# Shaping an antibody against an ArsC family reductase

The target, an ArsC family reductase: MTYVLYGIKACDTMKKARTWLDEHKVAYDFHDYKAVGIDREHLRRWCAEHGWQTVLNRAGTTFRKLDEAQKADLDEAKAIELMLAQPSMIKRPVLELGGRTLVGFKPDAYAAALA

The starting antibody Fv: VH: EVKLHQSGAELVNPGASVKISCKAPGYTEHSIEVEWVKQRPGHGLEWIGEIDERSGDTNYNEKFKDKATFTADTSSNTAYMQLSSLTSDDSAVYYCAKNGFLYWGQGTTVTVSS VL: DIELTQSPSSMYASLGERVTITCKASQDIFKDVNWFQQKPGKSPKTLIYHSYKLKDGVPSRFSGSGSGQDYSLIISSLEFEDMGIYYCLQDNDTPHTFGGGTKLELK

Folding the sequences together gives this model.
Amino acid sequence: MTYVLYGIKACDTMKKARTWLDEHKVAYDFHDYKAVGIDREHLRRWCAEHGWQTVLNRAGTTFRKLDEAQKADLDEAKAIELMLAQPSMIKRPVLELGGRTLVGFKPDAYAAALA
Amino acid sequence: EVKLHQSGAELVNPGASVKISCKAPGYTEHSIEVEWVKQRPGHGLEWIGEIDERSGDTNYNEKFKDKATFTADTSSNTAYMQLSSLTSDDSAVYYCAKNGFLYWGQGTTVTVSS
Amino acid sequence: DIELTQSPSSMYASLGERVTITCKASQDIFKDVNWFQQKPGKSPKTLIYHSYKLKDGVPSRFSGSGSGQDYSLIISSLEFEDMGIYYCLQDNDTPHTFGGGTKLELK
């Protein structure tokens, strides 16, 4: 079974995660949000597991540039629509482990799940 | 095989501008970036830059930042590259690509006359 | 900028021969390597992406491998239609960069 790492290639956090996986000889496929996009089912599953507040990257410039109406009264449905429209607002990395996911890169979390 | 459709060949005078179009089939619409590439004999393939079709955000190769300008029309799945202040060095075949570099256009030959 | 050094720049090979073309990056590119075939007067055609994944519709005699800085395109048994120029590309970071190409000719 091959794990899937989701994110954006030109990103320091992504390089750290990919370096960790390579150093620990973990095989993975990479899914580039910007090249391929993302489907609604993946976002629903990730939000169901972690909550939309964890999956939606509200700290980045893409989210901050949104109109105030777009940011108002956020819920899971609205967060998913934002992320479908602009995948750069999805937290990165997301690592799928065949039934569960890790959101963000934390070496301790990766070691606990994969070692 | 998915093919991107580019506008036709251009014969232009030095100092002029040209605008190349790149239209994608509907089922590539989930891809949000269009890549632009230049090919000139003896210079290989060169990445010009990319545009995020949804946001309009661009990233230019520094070599081409004063030469190329990208725009996009998401309603028609069409991206554009304008080349300005043309010189003989701009004579080349120009390609677009989508889904990373999985799908390529047929190329647009630009010839800058003397 | 990430440099890709592609080897050899040209080669002759016989039908049925195993052909290996290499692409060396100036830094780790995390398997973000694409391989293209280009025939005279045609646009590039993608063969391999993410170092090892075969694009749909590409013959299974093509394969790719590698990690870190060292990548290869392999043709297990050369066929006549495989003549052309082969390029690698990294899309790990911007600017995206191409190898110099490998011209493959029938011996």

Binder residues are marked HC (heavy chain) or LC (light chain), and unmarked residues belong to the target. Numbering runs sequentially along each chain, not by an antibody scheme.

The HC meets the target around Lys34 and Ala35 and at the backbone of Leu84 and Ala85. The LC faces a charged surface made of Lys9, Lys15, Arg18, Asp22 and Asp29.

All structures and outcomes here come from computational prediction, with nothing measured in an experiment. Each trial mutates the best design so far, called the incumbent, and is compared with it.

## The first loops and CDR-H3

What does LC Lys31Arg do in CDR-L1, where the lysine has no lasting target contact? It is predicted to strengthen binding and is kept. The arginine forms a salt bridge with Asp22 and a hydrogen bond to Tyr28. The charge is unchanged, so its longer reach and branched tip probably make the difference.

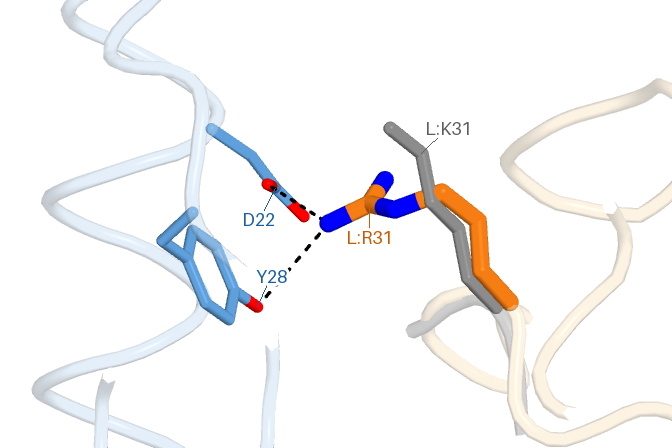
LC Lys31Arg beside Asp22 and Tyr28, with the old side chain gray, the new one orange and target residues blue. In every panel, a dashed line is a polar contact in that particular model; some don't hold up in repeat predictions, and the text doesn't count them.

HC Asn99, in CDR-H3, only grazes Ala35 and Val36, so how does HC Asn99Tyr fare? Predicted affinity is about the same, and the incumbent stays. The ring rests on Val36, but HC Ile32 trades packing partners and HC His30 loses a backbone hydrogen bond to Gly37. Gains and losses may cancel.

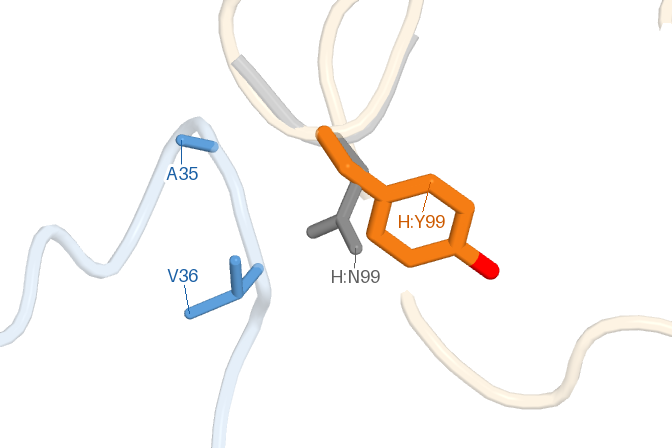
HC Asn99Tyr with Ala35 and Val36.

What follows from HC Glu33Leu, which replaces a CDR-H1 glutamate lying against Lys34? This design is predicted to bind better and becomes the incumbent. Leucine packs against Lys34 and Ala35, and its backbone hydrogen-bonds to that of Lys34. Much of a lysine side chain is hydrocarbon, which may explain why a nonpolar neighbor suits it.

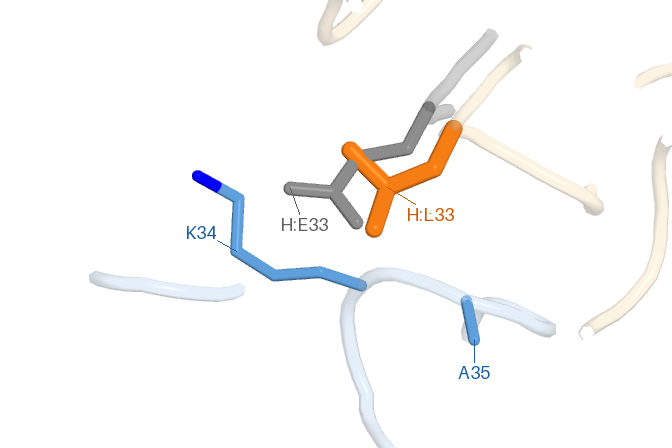
HC Glu33Leu with Lys34 and Ala35.

How do HC Ile32Leu, HC Asn99Val, LC Ile29Val and LC Asp32Glu act together? Beforehand, HC Ile32 shares a backbone hydrogen bond with Lys34 and packs against it, Gly37 and Pro87. HC Asn99 skims Ala35 and Val36, LC Ile29 has no stable contact, and LC Asp32 touches Lys9 and pairs with Arg18.

The set is expected to hurt and is dropped. HC Val99 meets Val36 and LC Glu32 forms salt bridges with Lys9 and Arg18, but HC Leu32 retains only Pro87. Losing the hold on Lys34 is a plausible cause, though no mutation is isolated.

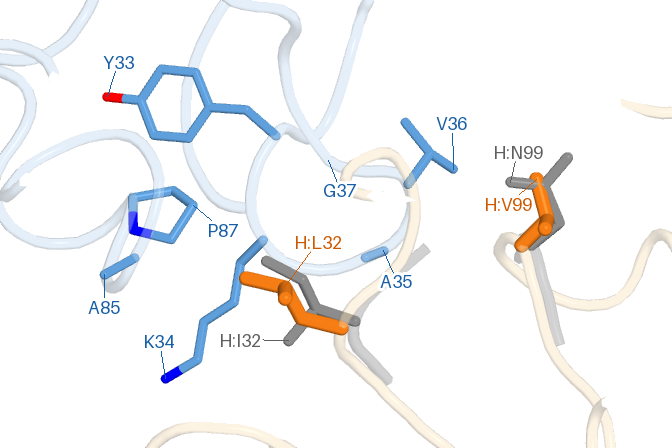
HC Ile32Leu and HC Asn99Val with Lys34, Val36, Gly37 and Pro87.

What about combining HC Ser31Tyr, HC Ile32Val, HC Leu33Trp and LC Lys53Val? The serine hydrogen-bonds to the Ala35 backbone, the isoleucine and leucine hold Lys34, and the CDR-L2 lysine pairs with Asp29.

Predicted affinity is far lower, and the incumbent stands. The antibody adopts a different pose, with HC Tyr31 on Arg58 and Phe63, HC Trp33 on Ala59 and Arg64, and neither valine engaged. The large rings may not fit the original site, but the effects cannot be separated.

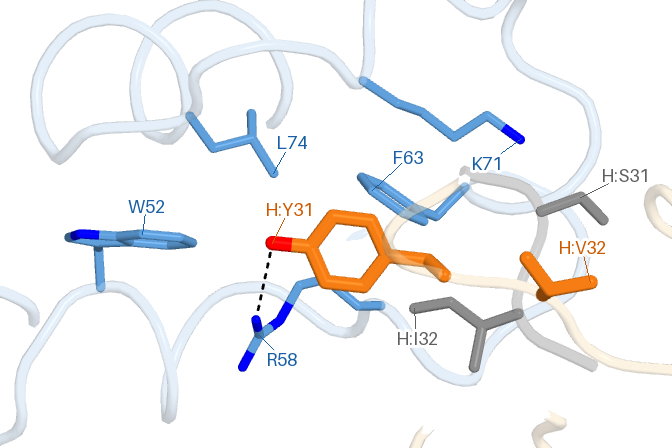
HC Ser31Tyr and HC Ile32Val near Trp52, Arg58 and Phe63, with the old binder laid onto the new pose.

## The charged surface and neighboring loops

LC Phe30 lies against Arg18 and Thr19, with a backbone hydrogen bond to Arg18, so what does LC Phe30Arg change? It is predicted to weaken binding and is set aside. The arginine keeps that bond and pairs with Asp22, but sits close to the positive Arg18, while LC Arg31 loses Asp22 and Tyr28. Repulsion and competition for one partner probably outweigh the new salt bridge.

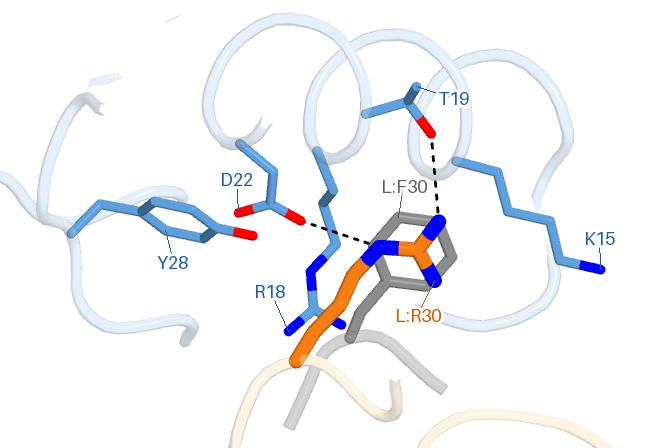
LC Phe30Arg with Arg18, Thr19, Asp22 and Tyr28.

What happens when HC His30Asn joins the CDR-L3 mutations LC Asp91Thr, LC Asn92Val and LC Thr94Asn? The histidine has a backbone hydrogen bond with Gly37, and the aspartate a salt bridge and hydrogen bond with Lys9. LC Asn92 brushes Lys9, Ala10 and Arg18, while LC Thr94 has no regular partner.

The result is predicted to bind better, and all four carry forward. LC Val92 bonds backbone to backbone with Ala10, HC Asn30 rests on Gly37, and LC Thr91 and LC Asn94 make only light contact. In CDR-H2, HC Asp52 and HC Arg54 gain hydrogen bonds to Gln86 and the Ala85 backbone, respectively. The new bonds may repay the lost salt bridge, but credit belongs to the group.

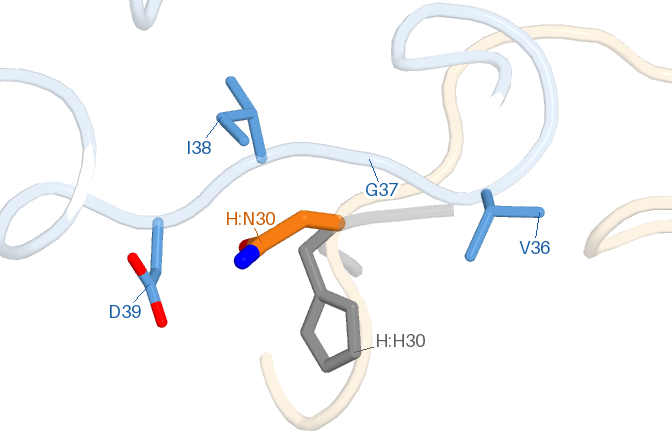
HC His30Asn with Val36, Gly37, Ile38 and Asp39.

How does LC Lys53Arg compare with the lysine that pairs with Asp29? It is predicted to bind about equally well and is not adopted. Arginine makes the same salt bridge, suggesting that either positive side chain serves.

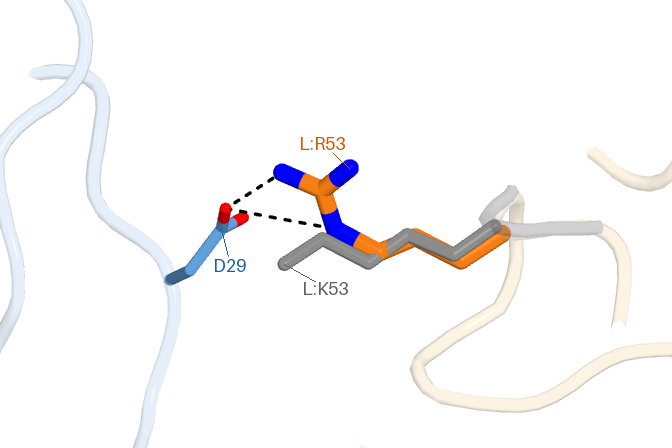
LC Lys53Arg with Asp29.

What does LC Tyr52Leu do to CDR-L2, where the tyrosine packs against Asp29 and hydrogen-bonds to it? By the model, this variant is less likely to bind, so tyrosine stays. Leucine makes no lasting contact, probably because it is shorter and lacks a hydroxyl.

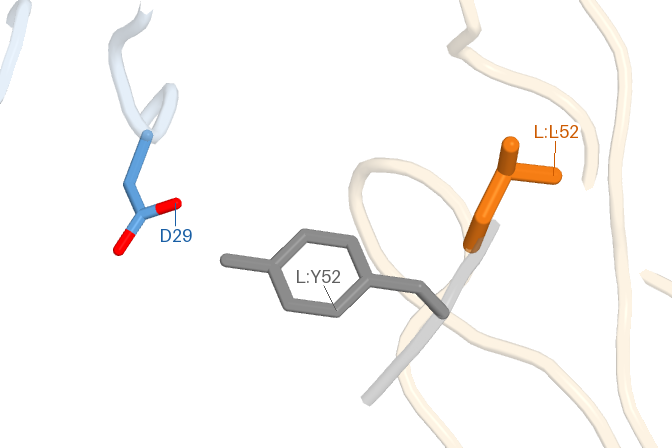
LC Tyr52Leu with Asp29.

What is the joint effect of HC Ser31Phe, HC Asn99Leu, LC Arg31Lys and LC Asp32Ala? In the incumbent, both HC residues lie against Val36, LC Arg31 holds Asp22 and Tyr28, and LC Asp32 pairs with Arg18.

The combination is predicted to bind far worse and is discarded. HC Leu99 keeps Val36, but HC Phe31 merely brushes Ala35, both LC salt bridges vanish, and HC hydrogen bonds to Lys34, Ala85 and Gln86 are lost. Losses on both chains probably add up.

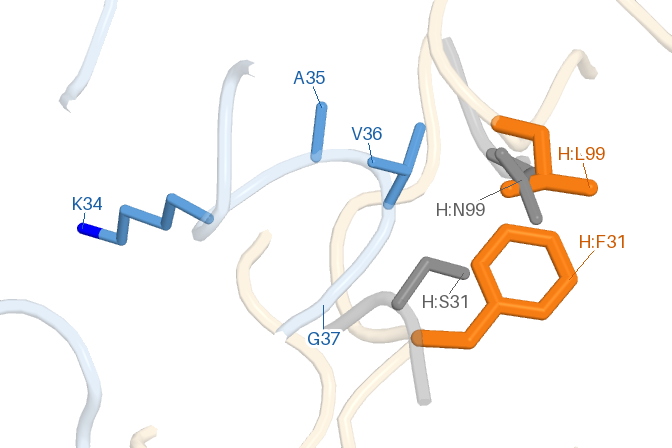
HC Ser31Phe and HC Asn99Leu with Lys34, Ala35, Val36 and Gly37.

What does LC Asp32Glu do alone, lengthening the side chain that pairs with Arg18? Predicted affinity is essentially unchanged, and aspartate remains. Glutamate gives up the salt bridge and lies against the target's Phe30, perhaps an even trade.

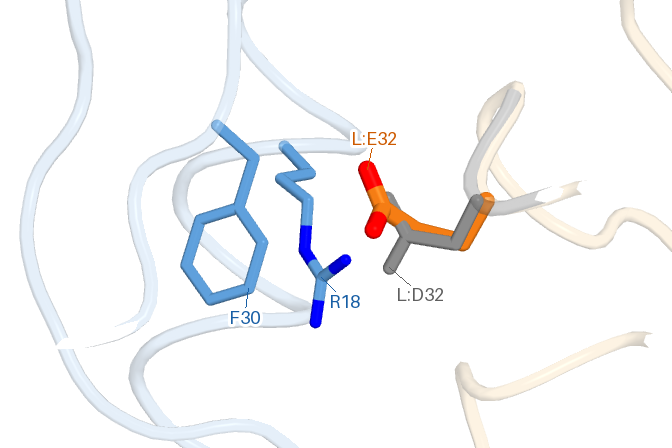
LC Asp32Glu with the target's Arg18 and Phe30.

## The target stretch from Asp29 to Ile38

HC Gly100, in CDR-H3, lightly touches Ala35 and Val36, so how does HC Gly100Pro fare? It is expected to hurt greatly and is rejected. Proline packs against Ala35, while HC Asp52 loses its bond to Gln86. These contacts hardly explain so large an effect, but the loop may need a backbone shape that proline forbids.

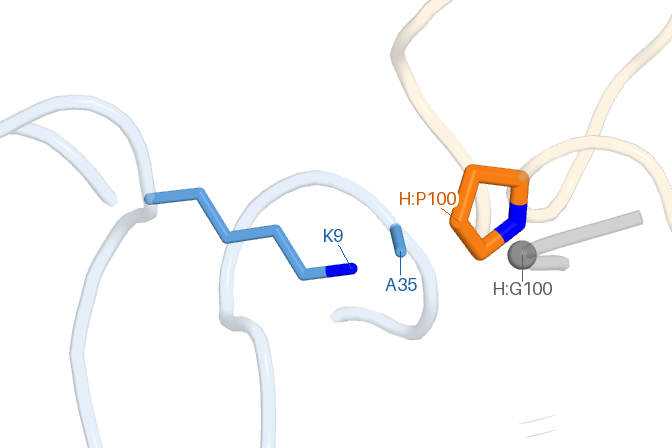
HC Gly100Pro with Lys9 and Ala35.

What comes of HC Ser31Met, where the serine rests on Val36? The mutation is expected to help and enters the incumbent. Methionine has the same partner, so the contacts give no clear reason. Its flexible, nonpolar side chain may cover the valine better.

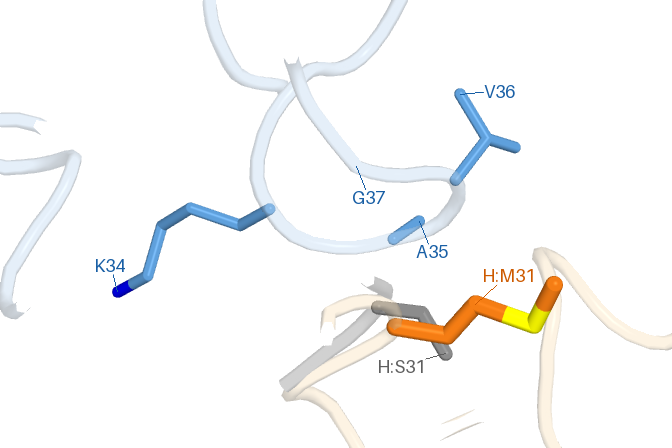
HC Ser31Met with Lys34, Ala35, Val36 and Gly37.

Next door, HC Asn30 skims Tyr33, Lys34 and Val36 through Ile38, so what does HC Asn30Trp bring? Binding is predicted to be much weaker, and asparagine stays. Tryptophan and HC Asn99 settle against Val36 while HC Met31 loses it, suggesting that the bulky ring displaces its neighbor.

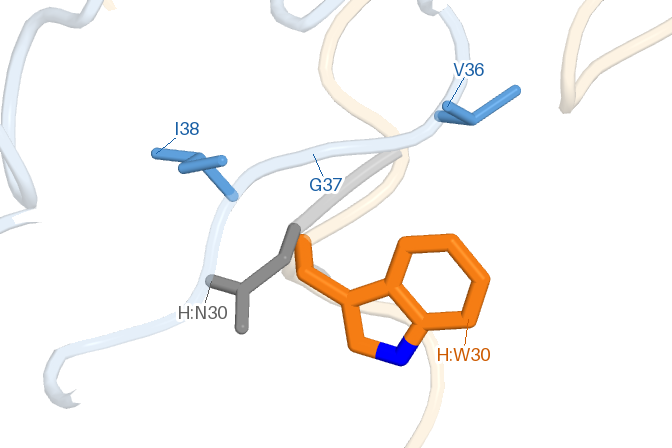
HC Asn30Trp with Val36, Gly37 and Ile38.

How does LC Tyr52Gln fare, putting a polar amide where tyrosine hydrogen-bonds to Asp29? Predicted affinity is lower, and the incumbent holds. Glutamine finds no steady partner. Farther away, Lys9 gains LC Thr91 but loses HC Glu35, HC Glu50 and LC His96. Taken with the leucine trial, this suggests that the position needs both the ring's reach and its hydroxyl.

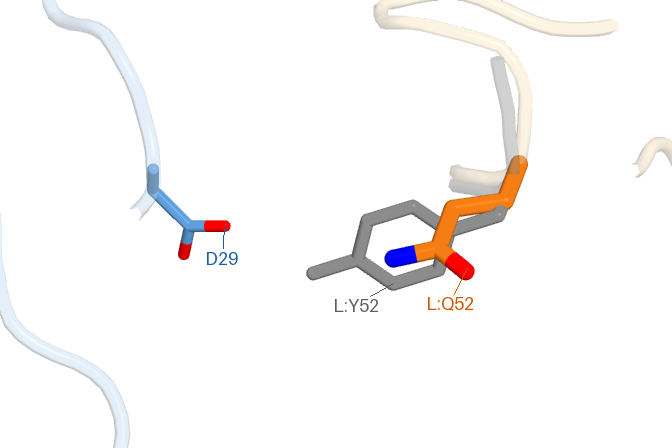
LC Tyr52Gln with Asp29.

What does HC Leu33Gly do where leucine lies against Lys34 and Ala35? The variant is far less likely to bind, by the model, and is not kept. It cannot be placed reliably on the target, so its contacts are unknown. Glycine probably removes packing and loosens the loop.

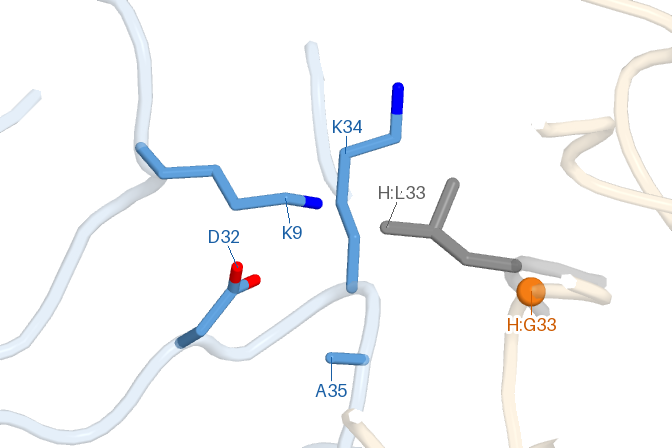
HC Leu33Gly laid onto the incumbent's pose, with the target's Lys9, Asp32, Lys34 and Ala35.

## The whole interface

The best design overall: VH: EVKLHQSGAELVNPGASVKISCKAPGYTENMILVEWVKQRPGHGLEWIGEIDERSGDTNYNEKFKDKATFTADTSSNTAYMQLSSLTSDDSAVYYCAKNGFLYWGQGTTVTVSS VL: DIELTQSPSSMYASLGERVTITCKASQDIFRDVNWFQQKPGKSPKTLIYHSYKLKDGVPSRFSGSGSGQDYSLIISSLEFEDMGIYYCLQTVDNPHTFGGGTKLELK

It carries HC His30Asn, HC Ser31Met, HC Glu33Leu, LC Lys31Arg, LC Asp91Thr, LC Asn92Val and LC Thr94Asn. It is predicted to bind far better than the start, with a confidently modelled interface.

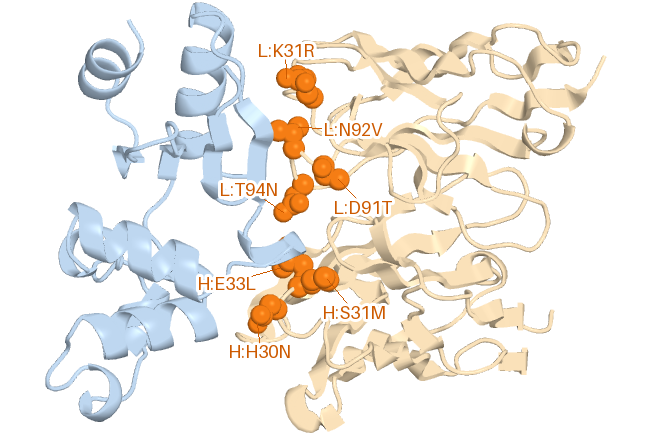
The final complex, with the target pale blue, the binder pale orange and side chains that differ from the start as orange spheres.

On the HC, the predictions favor medium-sized nonpolar side chains along Lys34 to Val36: HC Met31, HC Ile32 with its backbone hydrogen bond, and HC Leu33. Around them, HC Glu35 and HC Glu50 pair with Lys9, HC Asp52 pairs with Lys34, and HC Arg54 bonds to the backbone of Leu84 and Ala85.

On the LC, they favor LC Phe30 against Arg18, and LC Tyr52 plus a positive residue at LC position 53 facing Asp29. LC position 32 accepts either acid, while LC Val92 and LC Asp93 engage Ala10 and Lys15. Arginine is preferred to lysine at LC position 31, although its Asp22 bridge is not among the final model's contacts.

The predictions argue against tryptophan at HC position 30, glycine at HC position 33, proline at HC position 100, arginine at LC position 30, and leucine or glutamine at LC position 52. Aromatic rings at HC positions 31 and 33 are also suspect, though they appear only alongside other mutations.